Reading a designed interface on the ferric uptake regulation protein, one change at a time

The target is the bacterial ferric uptake regulation protein, a regulator that switches genes according to iron supply. The binder is a small protein of 80 residues, and the design used here as a starting point sits against the target with its second and third helices. Every structure and every outcome below comes from a prediction model; nothing has been measured in an assay, so whether any of these designs really binds is unknown.

The target chain reads: MTRSKMPLSPGGEPELRSVGLKATLPRMQVLEIFRQSASRHLHAEDVFRLLAERRAEVGLATIYRVLSQLEAAGLLLRQTFESGKAVFELNEGPHHDHLICLQCGRVDEFSNDHIEALQHQVAQAHGYRLADHRLALYGHCGACSQLPPESPAQPEQARQPALQDNE
The starting design reads: SQKERNQAKLEILFPITEKILAESDNYSVNQLYQKREQFWQIFKKLSADDPYDSPNMKRADKILAKFFKIIEEKEAREAQ

Co-folded model of the target and the binder:
Amino acid sequence: MTRSKMPLSPGGEPELRSVGLKATLPRMQVLEIFRQSASRHLHAEDVFRLLAERRAEVGLATIYRVLSQLEAAGLLLRQTFESGKAVFELNEGPHHDHLICLQCGRVDEFSNDHIEALQHQVAQAHGYRLADHRLALYGHCGACSQLPPESPAQPEQARQPALQDNE
Amino acid sequence: SQKERNQAKLEILFPITEKILAESDNYSVNQLYQKREQFWQIFKKLSADDPYDSPNMKRADKILAKFFKIIEEKEAREAQ
Repeated sequence: MTRSKMPLSPGGEPELRSVGLKATLPRMQVLEIFRQSASRHLHAEDVFRLLAERRAEVGLATIYRVLSQLEAAGLLLRQTFESGKAVFELNEGPHHDHLICLQCGRVDEFSNDHIEALQHQVAQAHGYRLADHRLALYGHCGACSQLPPESPAQPEQARQPALQDNE
Repeated sequence: SQKERNQAKLEILFPITEKILAESDNYSVNQLYQKREQFWQIFKKLSADDPYDSPNMKRADKILAKFFKIIEEKEAREAQ
């Protein structure tokens, strides 16, 4: 198995030019993280840690700006799950839904035609023509399912934002 | 000018957000994620023309690093 030092262009320079973005160093560094990461879904803080591991000193605000620019240009997709965390992934491949591990935060992709059919049936029963959907399933991944259950996490319901944001 | 108006709004946004961070014990992890997102959405619009190393970007970096540290510490305590 060749561990090629010849991946696609380092830092994603051709991809940036294809969408009319100047190939700045931070943009190339962030795109390279997504292309090489074992995890397809990354939070901004994951990108920060991965860049630090490569000794790239990029501030969090710069990473947030770059992620926003790459999302706006269509190179990244942004997903906001019920946990309140945003994740980013390369904008490639067909539509998919997500499984989220409540313990470790792992995100797996899936697509299921039976679920799609049921979603259309529900929308039709309420008088809607379904145009799009987003589905996230929350649970525990294989590794976390083998651990004894811990005390319940402090879920969003237990810490309702209305108490503090509406003072 | 628009740039001056944006800077005036940033000078309101920063202290409000820094106060939220100073009072972070009053917020859950999910509330802090929402506050961080609210800050970022406003900041990115107001700072769109700033260079990467502007004073506004440096101040935002400190704010985001504080969110990151506080959230990470709270998540670690909740995992116990």

In the predicted complex, the middle of the interface is mostly greasy. From the binder's helix 2, W40 lies against the target's A61, Y64 and R65 and hydrogen-bonds to S68. From helix 3, L64 covers the target's L60, A61 and Y64, M57 touches A61 and R65, and F68 reaches E45, F48, R49 and L60. Polar contacts surround this core. The binder's D61 rests on the target's G59, and its side chain hydrogen-bonds to the backbone of L60 and A61. R36 forms a salt bridge with E45 and also meets Y64, E37 pairs with R78, E72 with R49, and E75 with K85, while Y33 hydrogen-bonds to K85 and lies against it. In the loop between the helices, Y52 hydrogen-bonds to T24 and nestles among T24, P26, T62 and R65. The backbones of S47 and D50 each hydrogen-bond to R65.

Each variant below is made from the best design so far, called the template, and is compared with it. The starting design is the first template.

The first variant carries a single change, D61->Q, on helix 3. It is predicted to be strongly deleterious, scoring far below the template, which stays as it is. In the template, D61 touches the target's G59 and hydrogen-bonds to the backbone of L60 and A61. With Q61 the model finds no placement it trusts, so no new contacts can be read. Q is still polar but carries no charge, and the loss of the negative charge is a likely reason for the drop.

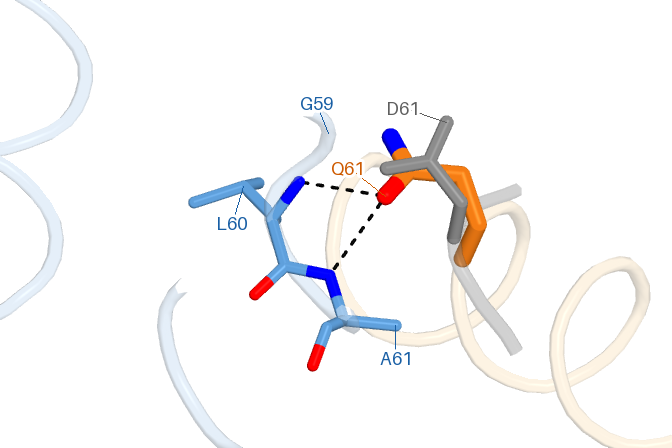
The binder's D61->Q beside the target's G59, L60 and A61, with the old side chain in gray, the new one in orange and the target's residues in blue. The close-ups each come from a single predicted structure, whose polar contacts are dashed; only those that persist from model to model count as bonds in the text.

The next variant combines W40->Y on helix 2 with L64->R on helix 3. The pair is computed to be highly unfavorable, and the template is kept. W40 spans the target's A61, Y64 and R65 and hydrogen-bonds to S68, while L64 covers L60, A61 and Y64. Neither replacement can be followed, because the predicted pose is not reliable. Placing a positive charge against a mostly greasy patch probably hurts, but the two changes arrive together and their shares cannot be separated.

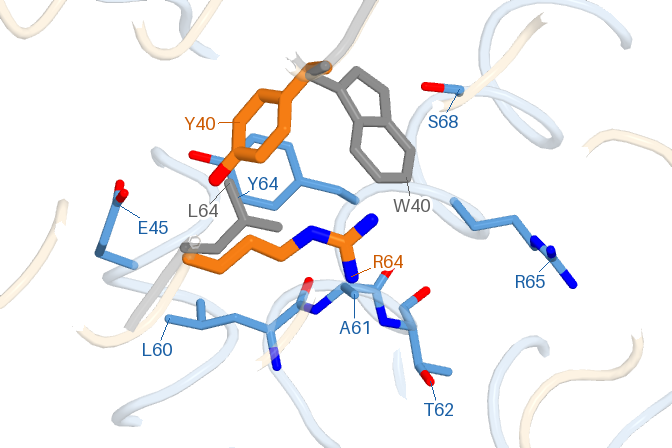
W40->Y and L64->R laid onto the template's pose, near the target's E45, L60, A61, T62, Y64, R65 and S68.

Two more changes come as a pair: N26->H at the end of helix 1 and Q31->V early in helix 2. Together they are predicted to be neutral, and the template does not change. Neither N26 nor Q31 has a lasting contact with the target, and neither H26 nor V31 gains one. Side chains that do not meet the target have little direct way to alter the interface, which would fit the flat result.

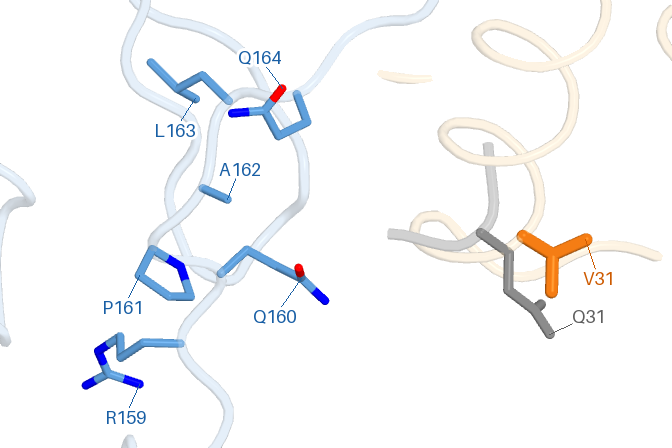
Q31->V, with the target's R159, Q160, P161, A162, L163 and Q164 drawn.

In the following variant, Q34->L swaps a polar side chain on helix 2 for a greasy one. It scores level with the template, so the template stays. Q34 only grazes the target's P161 and D165, and L34 keeps no steady contact at all. With so little touching before the change, there is probably little to lose.

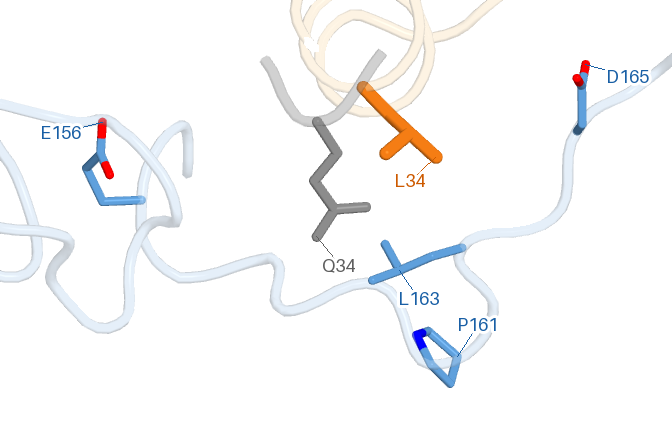
Q34->L, with the target's E156, P161, L163 and D165 drawn.

A60->F and E78->Q, both on helix 3, are tried together. The outcome is far below the template, which is retained. A60 is small and only brushes the target's A61, while E78 has no steady contact. The model gives no dependable pose for the variant. A large aromatic ring in place of a small side chain next to A61 may well be too bulky for the space, although the pairing with E78->Q means that this is not proven.

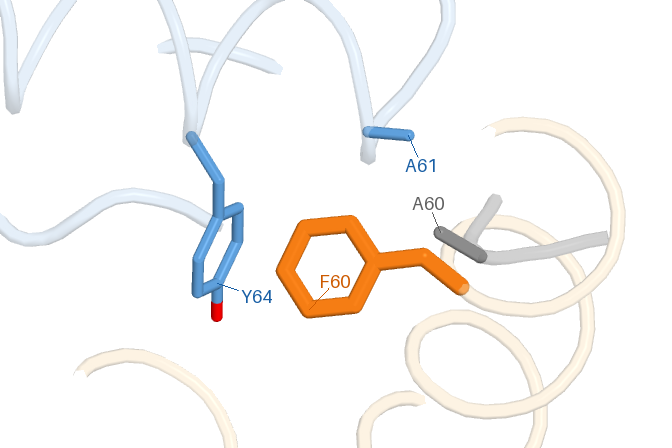
A60->F beside the target's A61 and Y64.

Another pair joins the two helices: Y33->H on helix 2 and E78->F near the end of helix 3. This variant is predicted to be beneficial, scoring above the template, and it becomes the new template with both changes carried forward. Y33 both hydrogen-bonds to the target's K85 and lies against it; H33 keeps the touch but loses the hydrogen bond. F78, like E78, has no steady contact with the target. Elsewhere, R36 no longer rests on Y64. On paper the contacts shrink, so they do not explain the gain, and nothing here shows which change brings it.

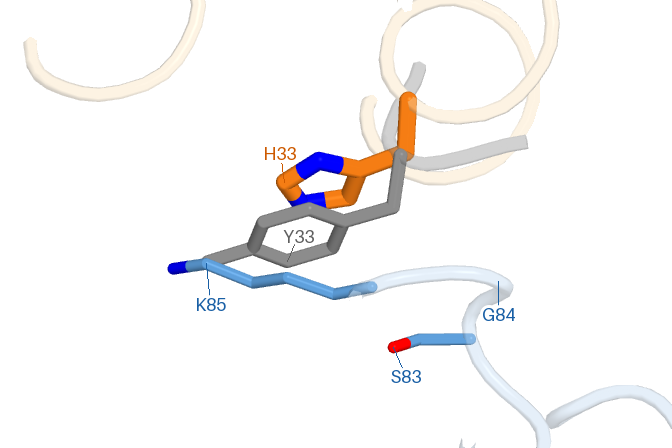
Y33->H beside the target's S83, G84 and K85.

L64->I then replaces one greasy side chain with another of equal size on helix 3. It is computed to be highly unfavorable, and the template holds. I64 still meets the target's L60, A61 and Y64, just as L64 does. Around it, M57 gains a contact with T62, but R36 loses its salt bridge with E45 and F68 comes away from F48. Since size and greasiness are matched, the different branching of the side chain is the likelier cause, perhaps by disturbing its neighbors.

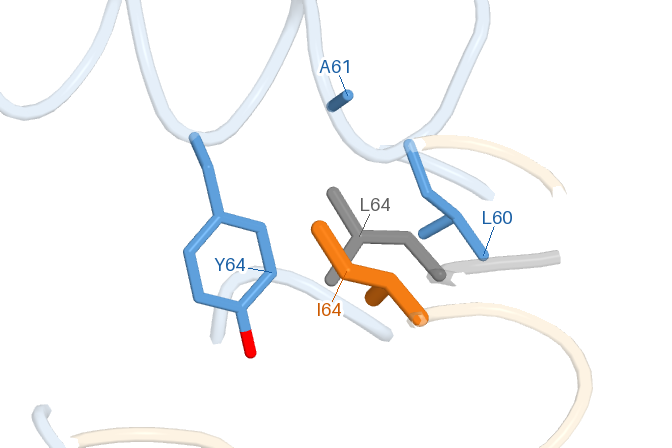
L64->I beside the target's L60, A61 and Y64.

The same position is changed again, this time with L64->V. The result is again far below the template, which remains in place. The contacts of L64 with the target's L60, A61 and Y64 cannot be compared with those of V64, because the model reaches no trustworthy pose. V is greasy too, but smaller and differently branched, so this spot seems to ask for a particular shape and not just for any greasy side chain.

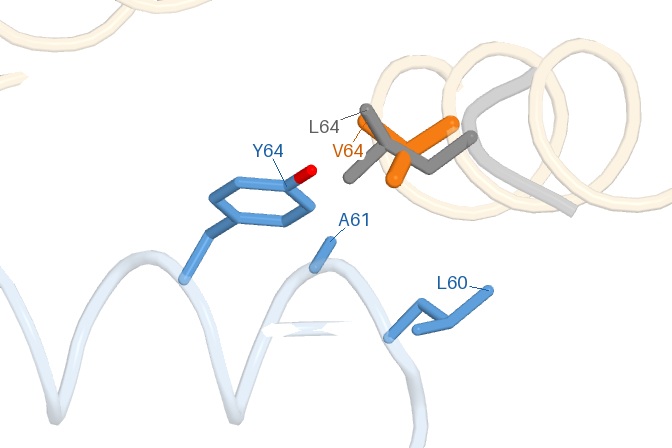
L64->V beside the target's L60, A61 and Y64.

Back on helix 2, N30->F puts a large aromatic side chain at the edge of the interface. It is predicted to be neutral, and the template is unchanged. N30 makes only slight contact with the target's S83, whereas F30 lies firmly against it. The added contact brings no computed benefit, possibly because S83 is small and polar and offers a ring little to hold.

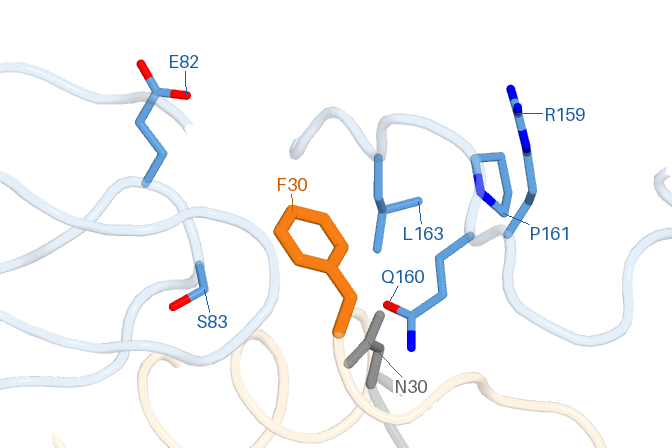
N30->F, with the target's E82, S83, R159, Q160, P161 and L163 drawn.

The next variant pairs H33->Y, which restores the starting residue on helix 2, with D61->N on helix 3. It scores far below the template, and neither change is kept. Y33 recovers its hydrogen bond to the target's K85, and R36 again rests on Y64. N61 still touches G59 and hydrogen-bonds to the backbone of L60, but the hydrogen bond to the backbone of A61 is gone. N is close to D in size yet uncharged, so a lost charge is again a plausible reason, though the change at position 33 may also contribute.

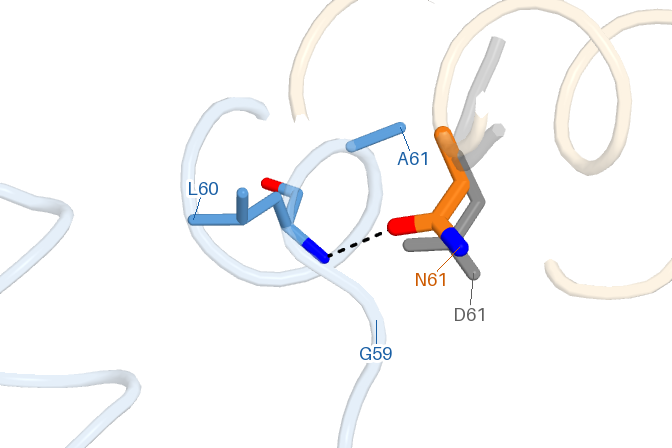
D61->N beside the target's G59, L60 and A61.

F68->W enlarges an aromatic side chain on helix 3. It is predicted to be strongly beneficial, scoring far above the template, and W68 is carried forward in the new template. F68 lies against the target's E45, F48, R49 and L60; W68 keeps the first three and gives up L60. R36 settles on Y64 again but loses its salt bridge with E45. The count of partners does not account for so large a gain. The wider aromatic surface of W, set against F48 and R49, is a reasonable guess.

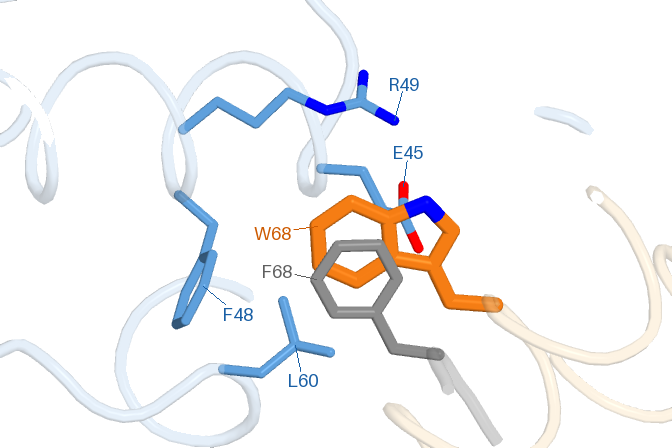
F68->W beside the target's E45, F48, R49 and L60.

A further variant joins E37->W on helix 2 to L64->D on helix 3. The pair is computed to be highly unfavorable, and the template stands. E37 forms a salt bridge with the target's R78, which W37 cannot do because it has no charge. L64 covers L60, A61 and Y64, where D64 would bring a negative charge to a largely greasy surface. Either loss could matter, but the pose is not dependable and the two effects cannot be told apart.

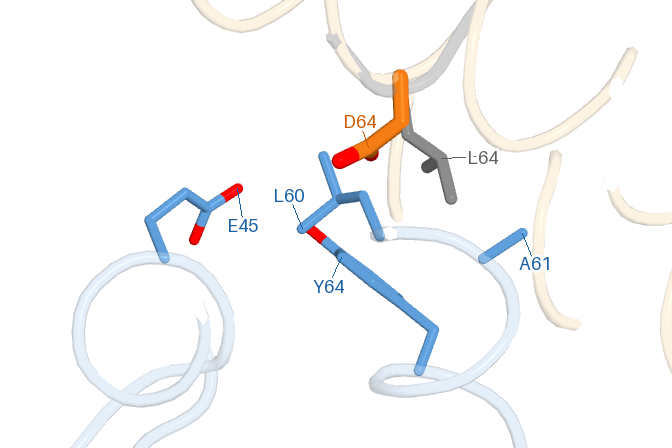
L64->D laid onto the template's pose, near the target's E45, L60, A61 and Y64.

With D61->I, position 61 on helix 3 receives a greasy side chain. The variant falls far below the template, which is kept. D61 hydrogen-bonds to the backbone of the target's L60 and A61 and rests on G59; for I61 the model offers no reliable pose. I has neither the charge nor any polar group to replace those hydrogen bonds, which probably explains the drop.

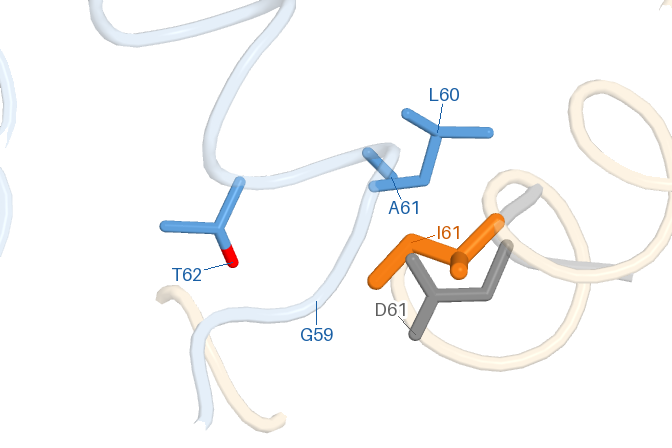
D61->I laid onto the template's pose, near the target's G59, L60, A61 and T62.

N30->T makes a small polar swap on helix 2. It is predicted to be neutral, so the template keeps N30. In the current template N30 lies against the target's S83, and T30 does the same. One modest polar side chain stands in for another, and an even result is what that similarity would suggest.

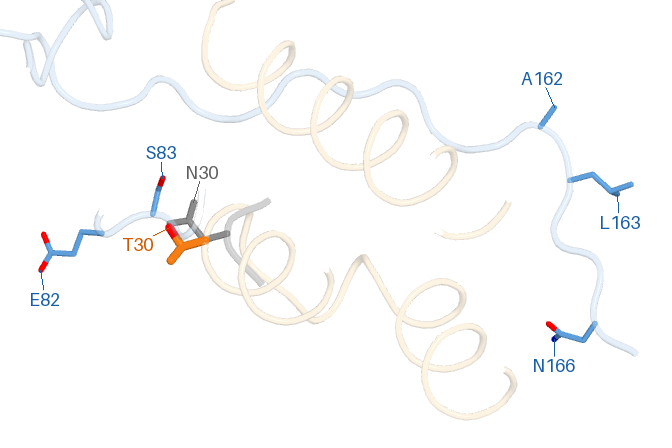
N30->T, with the target's E82, S83, A162, L163 and N166 drawn.

W68->M trades the aromatic side chain on helix 3 for a flexible greasy one. It is computed to be unfavorable, scoring below the template, and W68 stays. M68 keeps the target's E45 and F48 and reaches L60, but it leaves R49. R36 regains its salt bridge with E45, while H33 draws away from S83 and Y52 from T24. The lost aromatic surface is the likely cost, and the returning salt bridge does not make up for it.

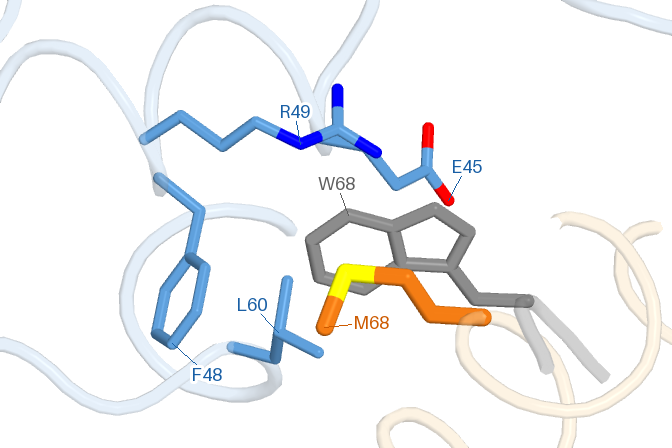
W68->M beside the target's E45, F48, R49 and L60.

L64->M keeps position 64 on helix 3 greasy but makes the side chain unbranched. It is predicted to be strongly deleterious, and the template is retained. M64 still meets the target's L60, A61 and Y64, yet the whole binder shifts. Y52 picks up V66 and a hydrogen bond to Q69, and D61 gains one to the backbone of T62, while N30 and H33 leave S83 and R36 leaves Y64. The shape of L appears to matter here beyond its greasiness.

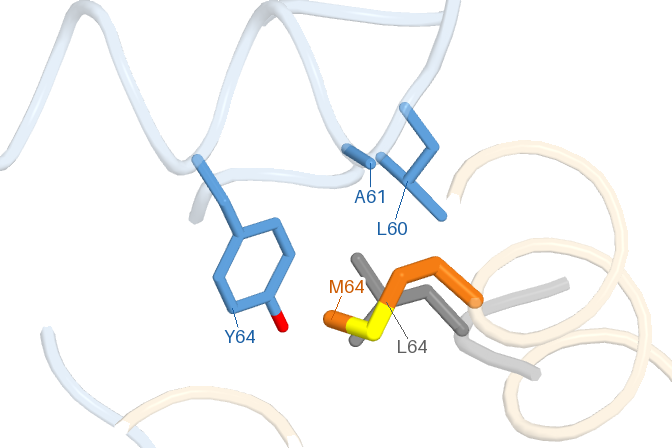
L64->M beside the target's L60, A61 and Y64.

The best design overall is therefore the template carrying Y33->H, E78->F and F68->W, and it scores far above the starting design in the predictions.

The best design reads: SQKERNQAKLEILFPITEKILAESDNYSVNQLHQKREQFWQIFKKLSADDPYDSPNMKRADKILAKFWKIIEEKEARFAQ

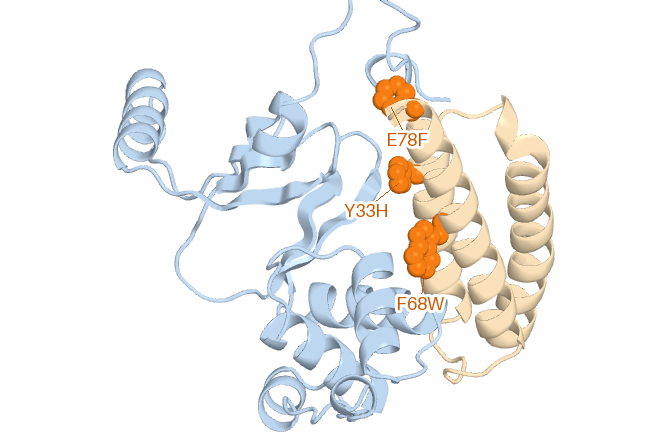
The whole complex of the best design, with the target in pale blue, the binder in pale orange, and the side chains that differ from the starting design as orange spheres.

What the predictions favor for this target is a greasy core with exact shape, held in place by a few well-placed polar contacts. At position 64, facing the target's L60, A61 and Y64, they favor L alone among the residues tried: I, V and M each score far lower by themselves, and the charged R and D do so in pairs. At position 68, facing E45, F48 and R49, they favor a broad aromatic side chain, with W above both F and M. At position 61, they favor D, whose side chain meets the backbone of L60 and A61. Q and I fail there alone, and N fails alongside a second change.

Other advice is less certain. W40 and E37 look worth keeping for their contacts with the target's A61, Y64, R65 and S68, and with R78, but each is changed only together with L64. A bulky side chain at position 60 is best avoided, with the same kind of doubt. H33 and F78 belong to a pair that is predicted to help, without showing which one matters. Y52, M57 and E72 make contacts that look useful but are never tested. Positions 30 and 34, at the edge, tolerate the changes tried, as do 26 and 31 when changed together, so they are freer places to adjust other properties. The broader lesson is that a similar list of contacts does not guarantee a similar prediction: at position 64, side chains that touch the same target residues still fare very differently.